# Mutations in a nanobody against a DUF6876 family protein

A helix-borne tryptophan marks the binding site on this DUF6876 family protein from Bacteroidota, with loops and histidine-bearing strands nearby. The binder was a 119-residue nanobody, numbered sequentially along its chain rather than by an antibody scheme. No candidate was made or assayed; all structures and binding effects were computed.

Target sequence: METTLSPQEIRENLAQFHGTENFYKHPLCNVIWTDGAQYVIDSCNAHWLVSDVSIQCDALKDKSEFIKVQLSCENEKGTLEYTNGNGKLLHVHEYRYTDFPLDVIAFYYTNGTLLLPSEY

Starting nanobody: QVQLVESGGGLVQPGGSLRLSCAASGSISDFYLVGWYRQAPGEQRESVASMLYDDITNYADSVKGRFTISRDNAKNTVALQMNSLKPEDTAVYYCHAYKSYSRRSTLYWGQGTQVTVSS

A model of the two together, with the target as the first chain:
């Protein structure tokens, strides 16, 4: 009934976010996110992901000014890896089950803001 | 659905202690984050203490060394031990919890309990 985008179409649209017009605030921590991150929420039904990542990055902010977050999904399982700007692992979180539609996605966290790499 | 009910608030003299408790109607062992907020009249709401699923705790600077968050997974309770209370700690204290299912997330709030520190 409704138009449902394929994973490939979603990935292509993610690449189109080069900046943001709006910021969205997390209800539990001092993190905001961009239109690109909001698009992930909307297109992937993934508020849970953006929310979890925001909370964890807020807890890690004193260890690194810049954090790269990567979710990798395989066999309905997911792994979130948090690294600094030099690839040093800061934290790993495992999901025993996820229906996230993409095999991989990344976010950057800097200065209280969660954004897509294309928006950086 | 999980409901959170706070207890343990009241009137206490400066320098005194209170222990707030937050009873959950379901299991808290799987919560990603539990914690306490407070809000005084005319002030912004402030996070007081939180505990992540991996037991990392965070405290507001104004309460470090005086307040301690803890949880008891067997009793499904979260507690805030408040020592050396000051008049500026007067506020309504809210328990909150955040649960993530990797397909959706749910935020739970209690109704609040009043803490008044006054002679």
């Amino acid at each position: 009934m409704e138009t449902t985008l394929s994973p490939q179409e979603i990935r292509e649209n993610l690449a189109q976010f080069h900046g943001t017009e709006n910021f969205y605030k997390h209800p539990l921590c001092n993190v905001i996110w961009t239109d690109g991150a909001q698009y992930v929420i909307d297109s992937c039904n993934a508020h849970w992901l953006v929310s979890d990542v925001s909370i964890q990055c807020d807890a890690l902010k004193d260890k690194s000014e810049f954090i790269k977050v990567q979710l990798s999904c395989e066999n309905e399982k997911g792994t979130l890896e948090y690294t600094n700007g030099n690839g040093k692992l800061l934290h790993v979180h495992e999901y025993r089950y996820t229906d996230f539609p993409l095999d991989v996605i990344a976010f950057y966290y800097t200065n209280g803001t969660l954004l897509l790499p294309s928006e950086y | 659905q999980v409901q959170l009910v706070e207890s343990g608030g009241g009137l206490v003299q400066p320098g005194g202690s209170l222990r707030l408790s937050c009873a959950a109607s379901g299991s808290i062992s799987d919560f990603y984050l539990v914690g306490w907020y407070r809000q005084a009249p005319g002030e912004q709401r402030e996070s007081v203490a939180s505990m992540l699923y991996d037991d990392i705790t965070n405290y507001a600077d104004s309460v470090k060394g005086r307040f301690t968050i803890s949880r008891d997974n067997a009793k499904n309770t979260v507690a805030l031990q408040m020592n050396s209370l000051k008049p500026e700690d007067t506020a309504v204290y809210y328990c909150h919890a955040y649960k993530s299912y990797s397909r959706r997330s749910t935020l739970y709030w209690g109704q609040g309990t009043q803490v008044t520190v006054s002679s």

## S102->G

Binder S102, in CDR3, rested against target W48, Y95 and T98, hydrogen bonding with W48 and the Y97 backbone. For predicted binding, S102->G was highly beneficial, and it was carried forward. Glycine made only a backbone hydrogen bond to target T98, suggesting that a close or flexible backbone mattered more than side-chain contact.

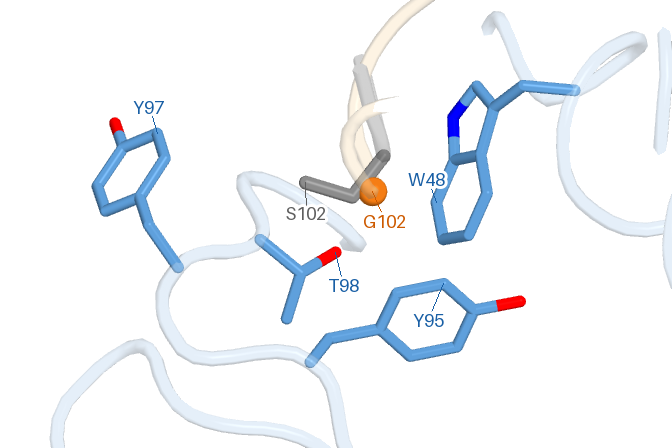
S102->G beside target W48, Y95, Y97 and T98, with the old side chain gray, the new residue orange and the target blue. Here and below, any dashes link polar atoms that lie close in one sampled model; some don't hold up in repeat predictions, and the text doesn't count them.

## Y32->N and Y101->I

Binder Y32, in CDR1, lay against target D52, I55 and H93 and bonded to the D52 backbone; Y101, in CDR3, grazed target Y95 and Y97. Predicted affinity fell sharply relative to the best design so far. No reliable complex emerged, leaving the cause uncertain.

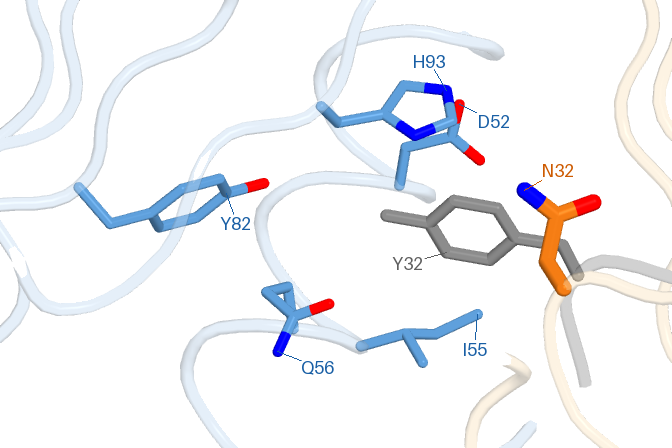
Y32->N near target D52, I55, Q56 and H93.

## G102->A and R103->S

Binder G102 bonded to target T98, while R103 leaned on target Y97. The pair was computed to destabilize binding. Alanine kept the bond and contacted target W48, Y95 and T98, whereas serine made only glancing contacts. Either mutation could have been responsible.

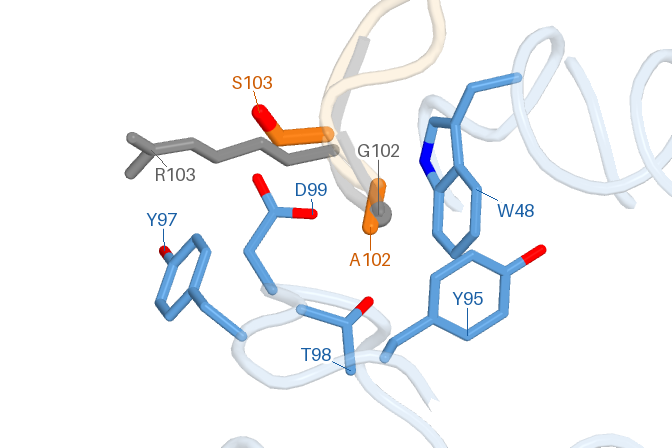
G102->A and R103->S near target W48, Y95, Y97, T98 and D99.

## G102->A

This candidate changed only binder G102, the backbone partner of target T98. Judged against the best design so far, it conferred greatly diminished predicted binding. The methyl group again met target W48, Y95 and T98, probably crowding the loop. Why the loss was milder alongside R103->S was unclear.

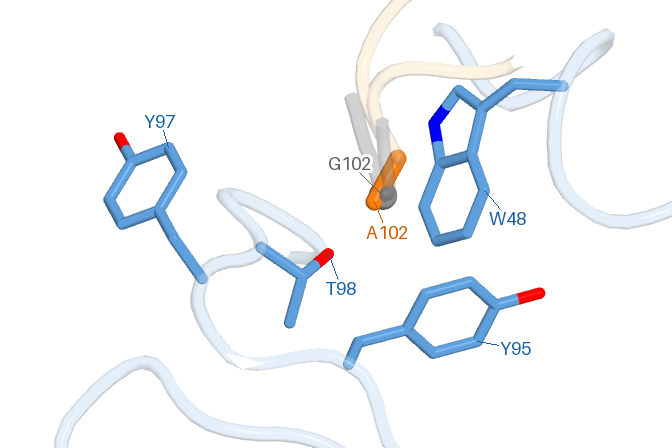
G102->A among target W48, Y95, Y97 and T98.

## Y53->R and G102->L

Binder Y53, in CDR2, hydrogen bonded to target H91 and H93, and G102 to target T98. The computed change in binding was a large decrease. The complex could not be modelled with confidence, although leucine plausibly overfilled a space unsuited even to alanine.

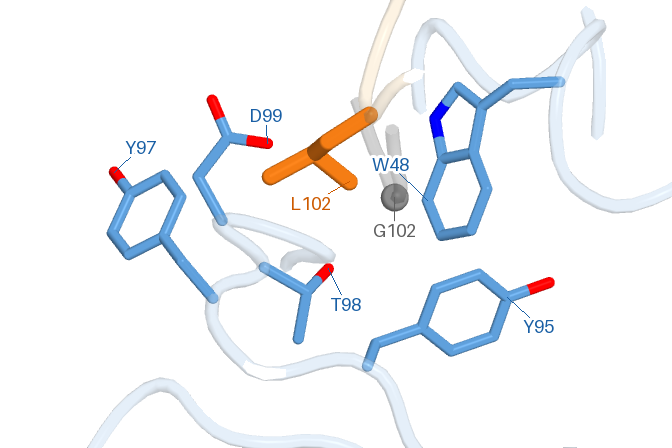
G102->L near target W48, Y95, Y97 and T98.

## L33->F

Binder L33, in CDR1, sat against target L28 and I55. The L33->F candidate was predicted to be less able to bind. Phenylalanine touched the same residues, so contacts did not explain the loss; its rigid ring may have fitted poorly.

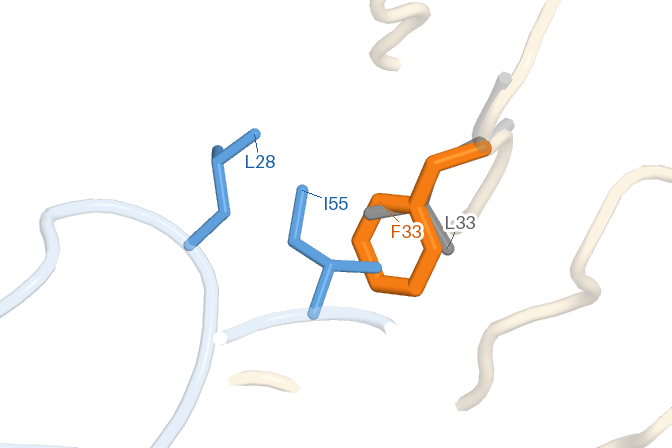
L33->F beside target L28 and I55.

## L33->M and S105->D

Binder L33 contacted target L28 and I55, and S105, in CDR3, contacted target W48. For predicted binding, the pair was beneficial, and both mutations joined G102 in the best design so far. Methionine retained leucine's partners, while aspartate lay against target H47 and W48, hydrogen bonding to H47 and the W48 backbone. Binder Y32 also moved its bond from target D52 to Q56. The added polar contacts offered a likely explanation, but neither mutation was tried alone.

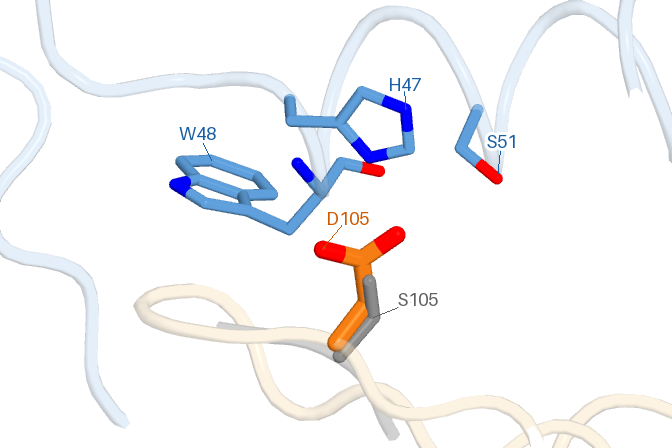
S105->D near target H47, W48 and S51.

## Y32->F and R104->S

Binder Y32 covered target D52, I55 and H93 and bonded to Q56; R104, in CDR3, only brushed target W48. Predicted affinity was essentially maintained, and neither mutation was kept. Phenylalanine preserved the packing, binder Y53 took up a bond to target Q56, and serine remained peripheral. The hydroxyl at position 32 appeared dispensable.

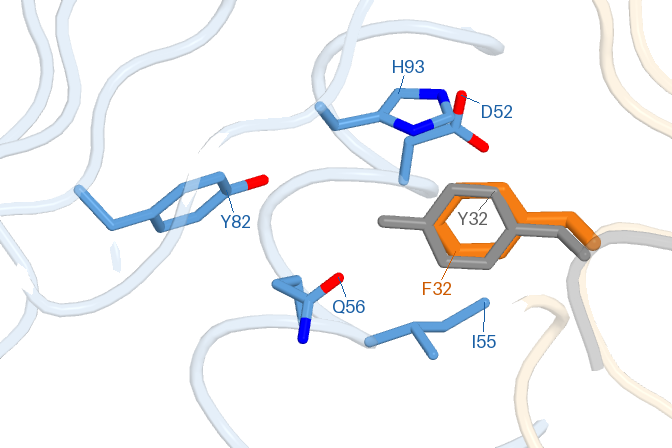
Y32->F near target D52, I55, Q56 and H93.

## Y53->F and G102->N

Binder Y53 bonded to target H91 and H93, and G102 to target T98. This combination was modelled as strongly destabilizing for binding. Phenylalanine lost the histidine bonds. Asparagine bonded to target T98 and D99, and binder R103 formed a salt bridge with D99 while leaving Y97 and T98. These new interactions apparently could not offset the losses or possible crowding.

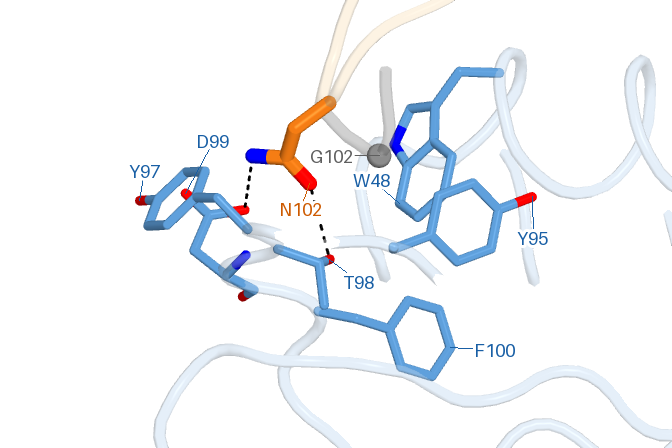
G102->N among target W48, Y95, Y97, T98 and D99.

## Y53->F and S100->K

Binder Y53 engaged target H91 and H93, while S100, in CDR3, hydrogen bonded to target D52. Compared with the best design so far, the pair conferred much weaker predicted binding. No dependable structure was obtained. Lysine could complement aspartate's charge but may have been too long here.

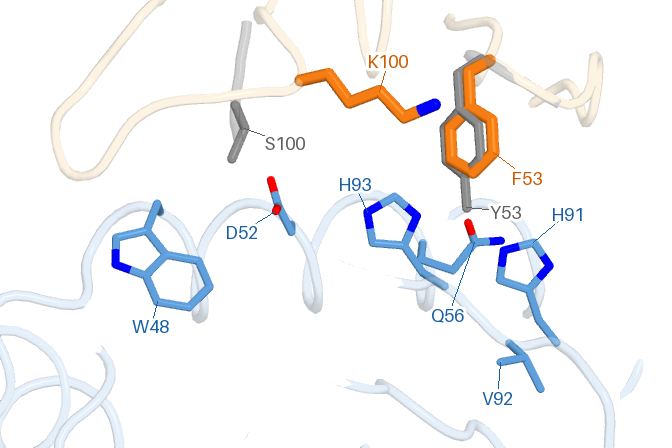
Y53->F and S100->K near target W48, D52, H91 and H93.

## Y32->N and Y101->G

Binder Y32 contacted target D52, I55, Q56 and H93, whereas Y101 scarcely reached target Y95 and Y97. Computed binding decreased. Asparagine only skimmed target D52, and glycine target Y95. Loss of the ring at position 32 was the likelier cause, though glycine may also have loosened CDR3.

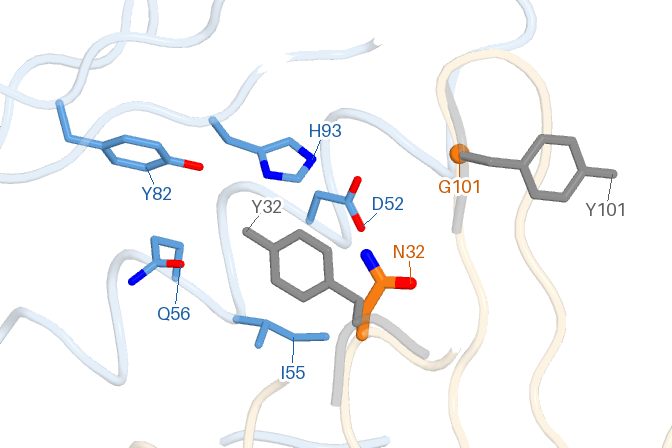
Y32->N and Y101->G, with target D52, I55, Q56 and H93.

## Y53->F

Binder Y53 both stacked against target H93 and bonded to H91 and H93. Y53->F alone was expected to leave the nanobody less able to bind. The ring stayed against H93 but the bonds vanished, implicating the hydroxyl. The larger losses in the earlier Y53->F pairs suggested additional costs from G102->N and S100->K.

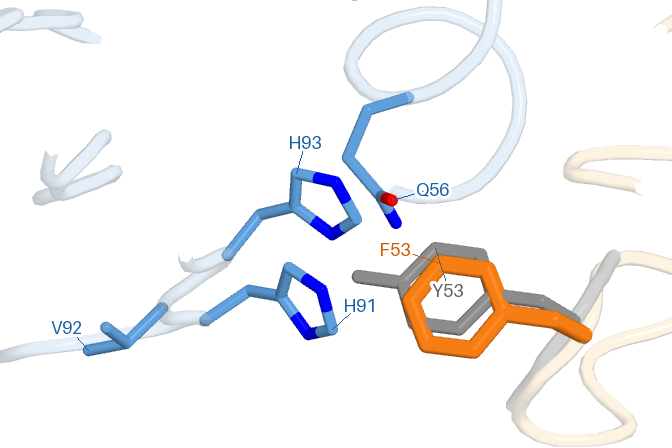
Y53->F near target Q56, H91, V92 and H93.

## N58->I and R104->S

Binder N58, in CDR2, and R104 lightly touched target A59 and W48, respectively. For predicted binding, the pair was roughly neutral and was not retained. Isoleucine settled against target D58 and A59, while serine stayed marginal. Both positions seemed to lie at the interface's rim.

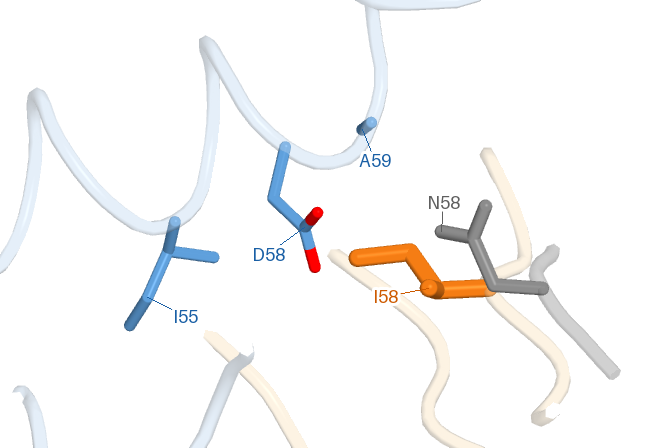
N58->I beside target I55, D58 and A59.

## R103->W and D105->N

Binder R103 lay along target Y97, T98 and D99, and D105 bonded to target H47 and the W48 backbone. Predicted affinity held about level, and the pair was set aside. Tryptophan still covered target Y97 and D99, and asparagine kept the H47 bond. Neither charge appeared essential, although opposing effects could have cancelled.

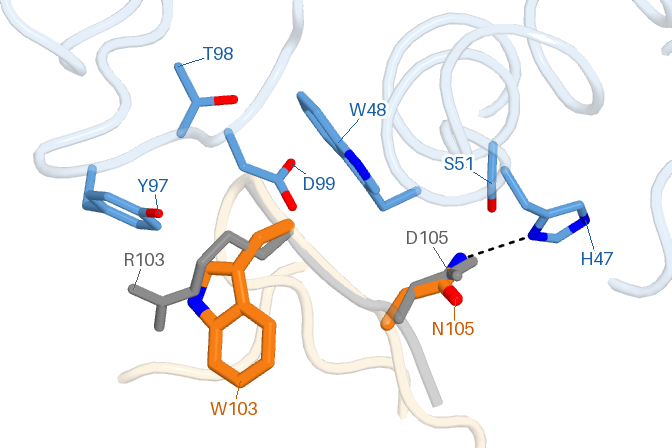
R103->W and D105->N near target H47, W48, Y97, T98 and D99.

## Y32->N and D54->F

Binder Y32 rested on target D52, I55 and H93, and D54, in CDR2, hydrogen bonded to target H91. The modelled effect on binding was severely destabilizing. Asparagine bonded to target D52, phenylalanine found no stable partner, and the nanobody shifted, breaking binder Y53's bond to H91. Removing neighbouring anchors together probably unseated it.

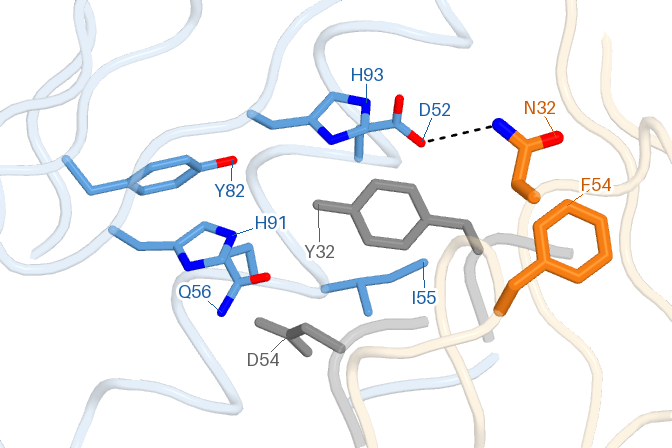
Y32->N and D54->F near target D52, I55, H91 and H93.

## S100->M

Binder S100 supplied a hydrogen bond to target D52. Against the best design so far, S100->M conferred markedly poorer predicted binding. Methionine pressed on target D52 and H93 without that bond, and binder Y32, L52 and Y98 lost packing against target H93, A59 and S51, respectively. As suspected for lysine, a long side chain seemed to disturb the fit.

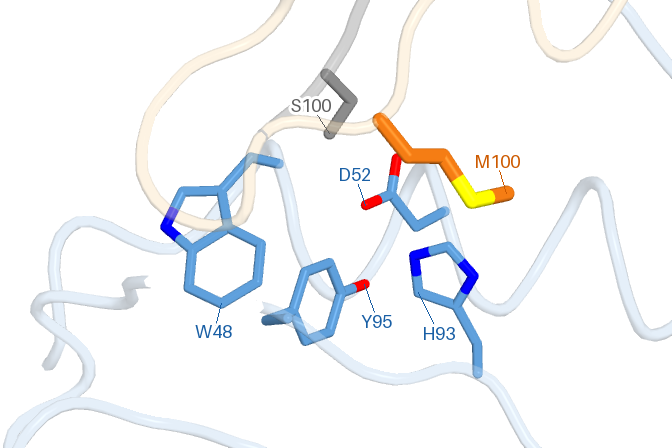
S100->M among target W48, D52, H93 and Y95.

## N58->I

Binder N58 made only fleeting contact with target A59. With N58->I alone, computed binding showed little change, and asparagine was retained. Isoleucine packed against A59, but this peripheral contact apparently added little.

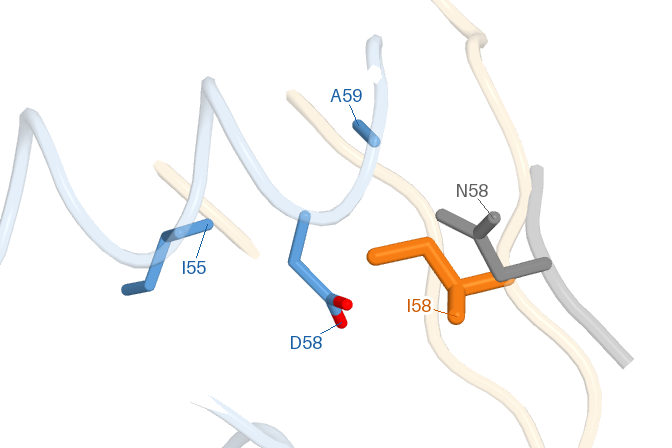
N58->I near target I55, D58 and A59.

## Y32->F

Binder Y32 combined packing on target D52, I55 and H93 with a bond to Q56. The Y32->F candidate was expected to bind about equally well and was not adopted. The packing survived, and binder Y53 again bonded to target Q56, perhaps compensating for the missing hydroxyl.

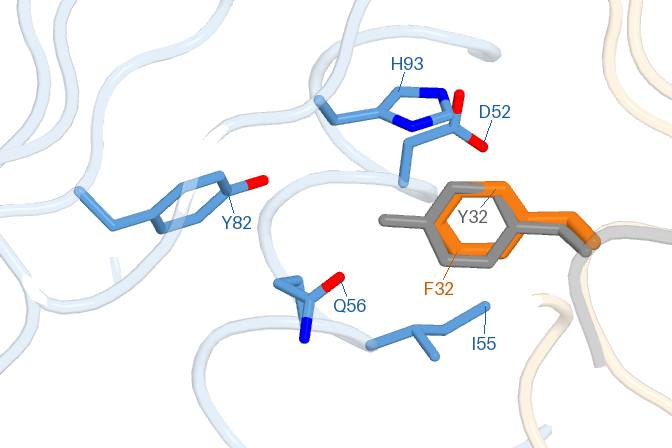
Y32->F beside target D52, I55, Q56 and H93.

## The final design and the target's preferences

The best design overall carried L33->M, S102->G and S105->D. Its interface was modelled with confidence, and its predicted binding far exceeded that of the starting nanobody.

Final sequence: QVQLVESGGGLVQPGGSLRLSCAASGSISDFYMVGWYRQAPGEQRESVASMLYDDITNYADSVKGRFTISRDNAKNTVALQMNSLKPEDTAVYYCHAYKSYGRRDTLYWGQGTQVTVSS

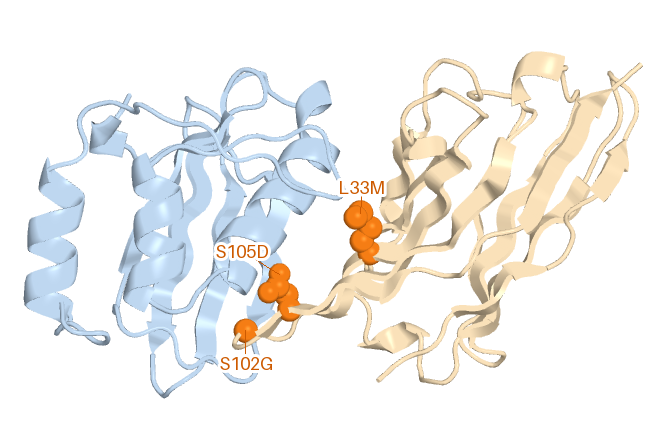
The final complex, with the target pale blue, the binder pale orange and the mutated side chains as orange spheres.

The predictions favored glycine at binder position 102, beside target W48 and T98, and a small hydrogen-bonding serine at 100, facing target D52. They favored an aromatic ring at binder 32, over target I55 and H93, and tyrosine at 53 for bonding to target H91 and H93, with D54 retained beside it. Methionine at binder 33 and aspartate at 105 were favored as a pair, providing flexible hydrophobic contact with target L28 and I55 and a polar partner for H47.

Binder Y37, L52, Y98, L107 and W109 also supported the interface but were never varied, while positions 58 and 104 appeared tolerant. The predictions argued against any of the side chains tried at 102, long ones at 100, phenylalanine at 33 or 53, and, from paired mutations only, asparagine at 32.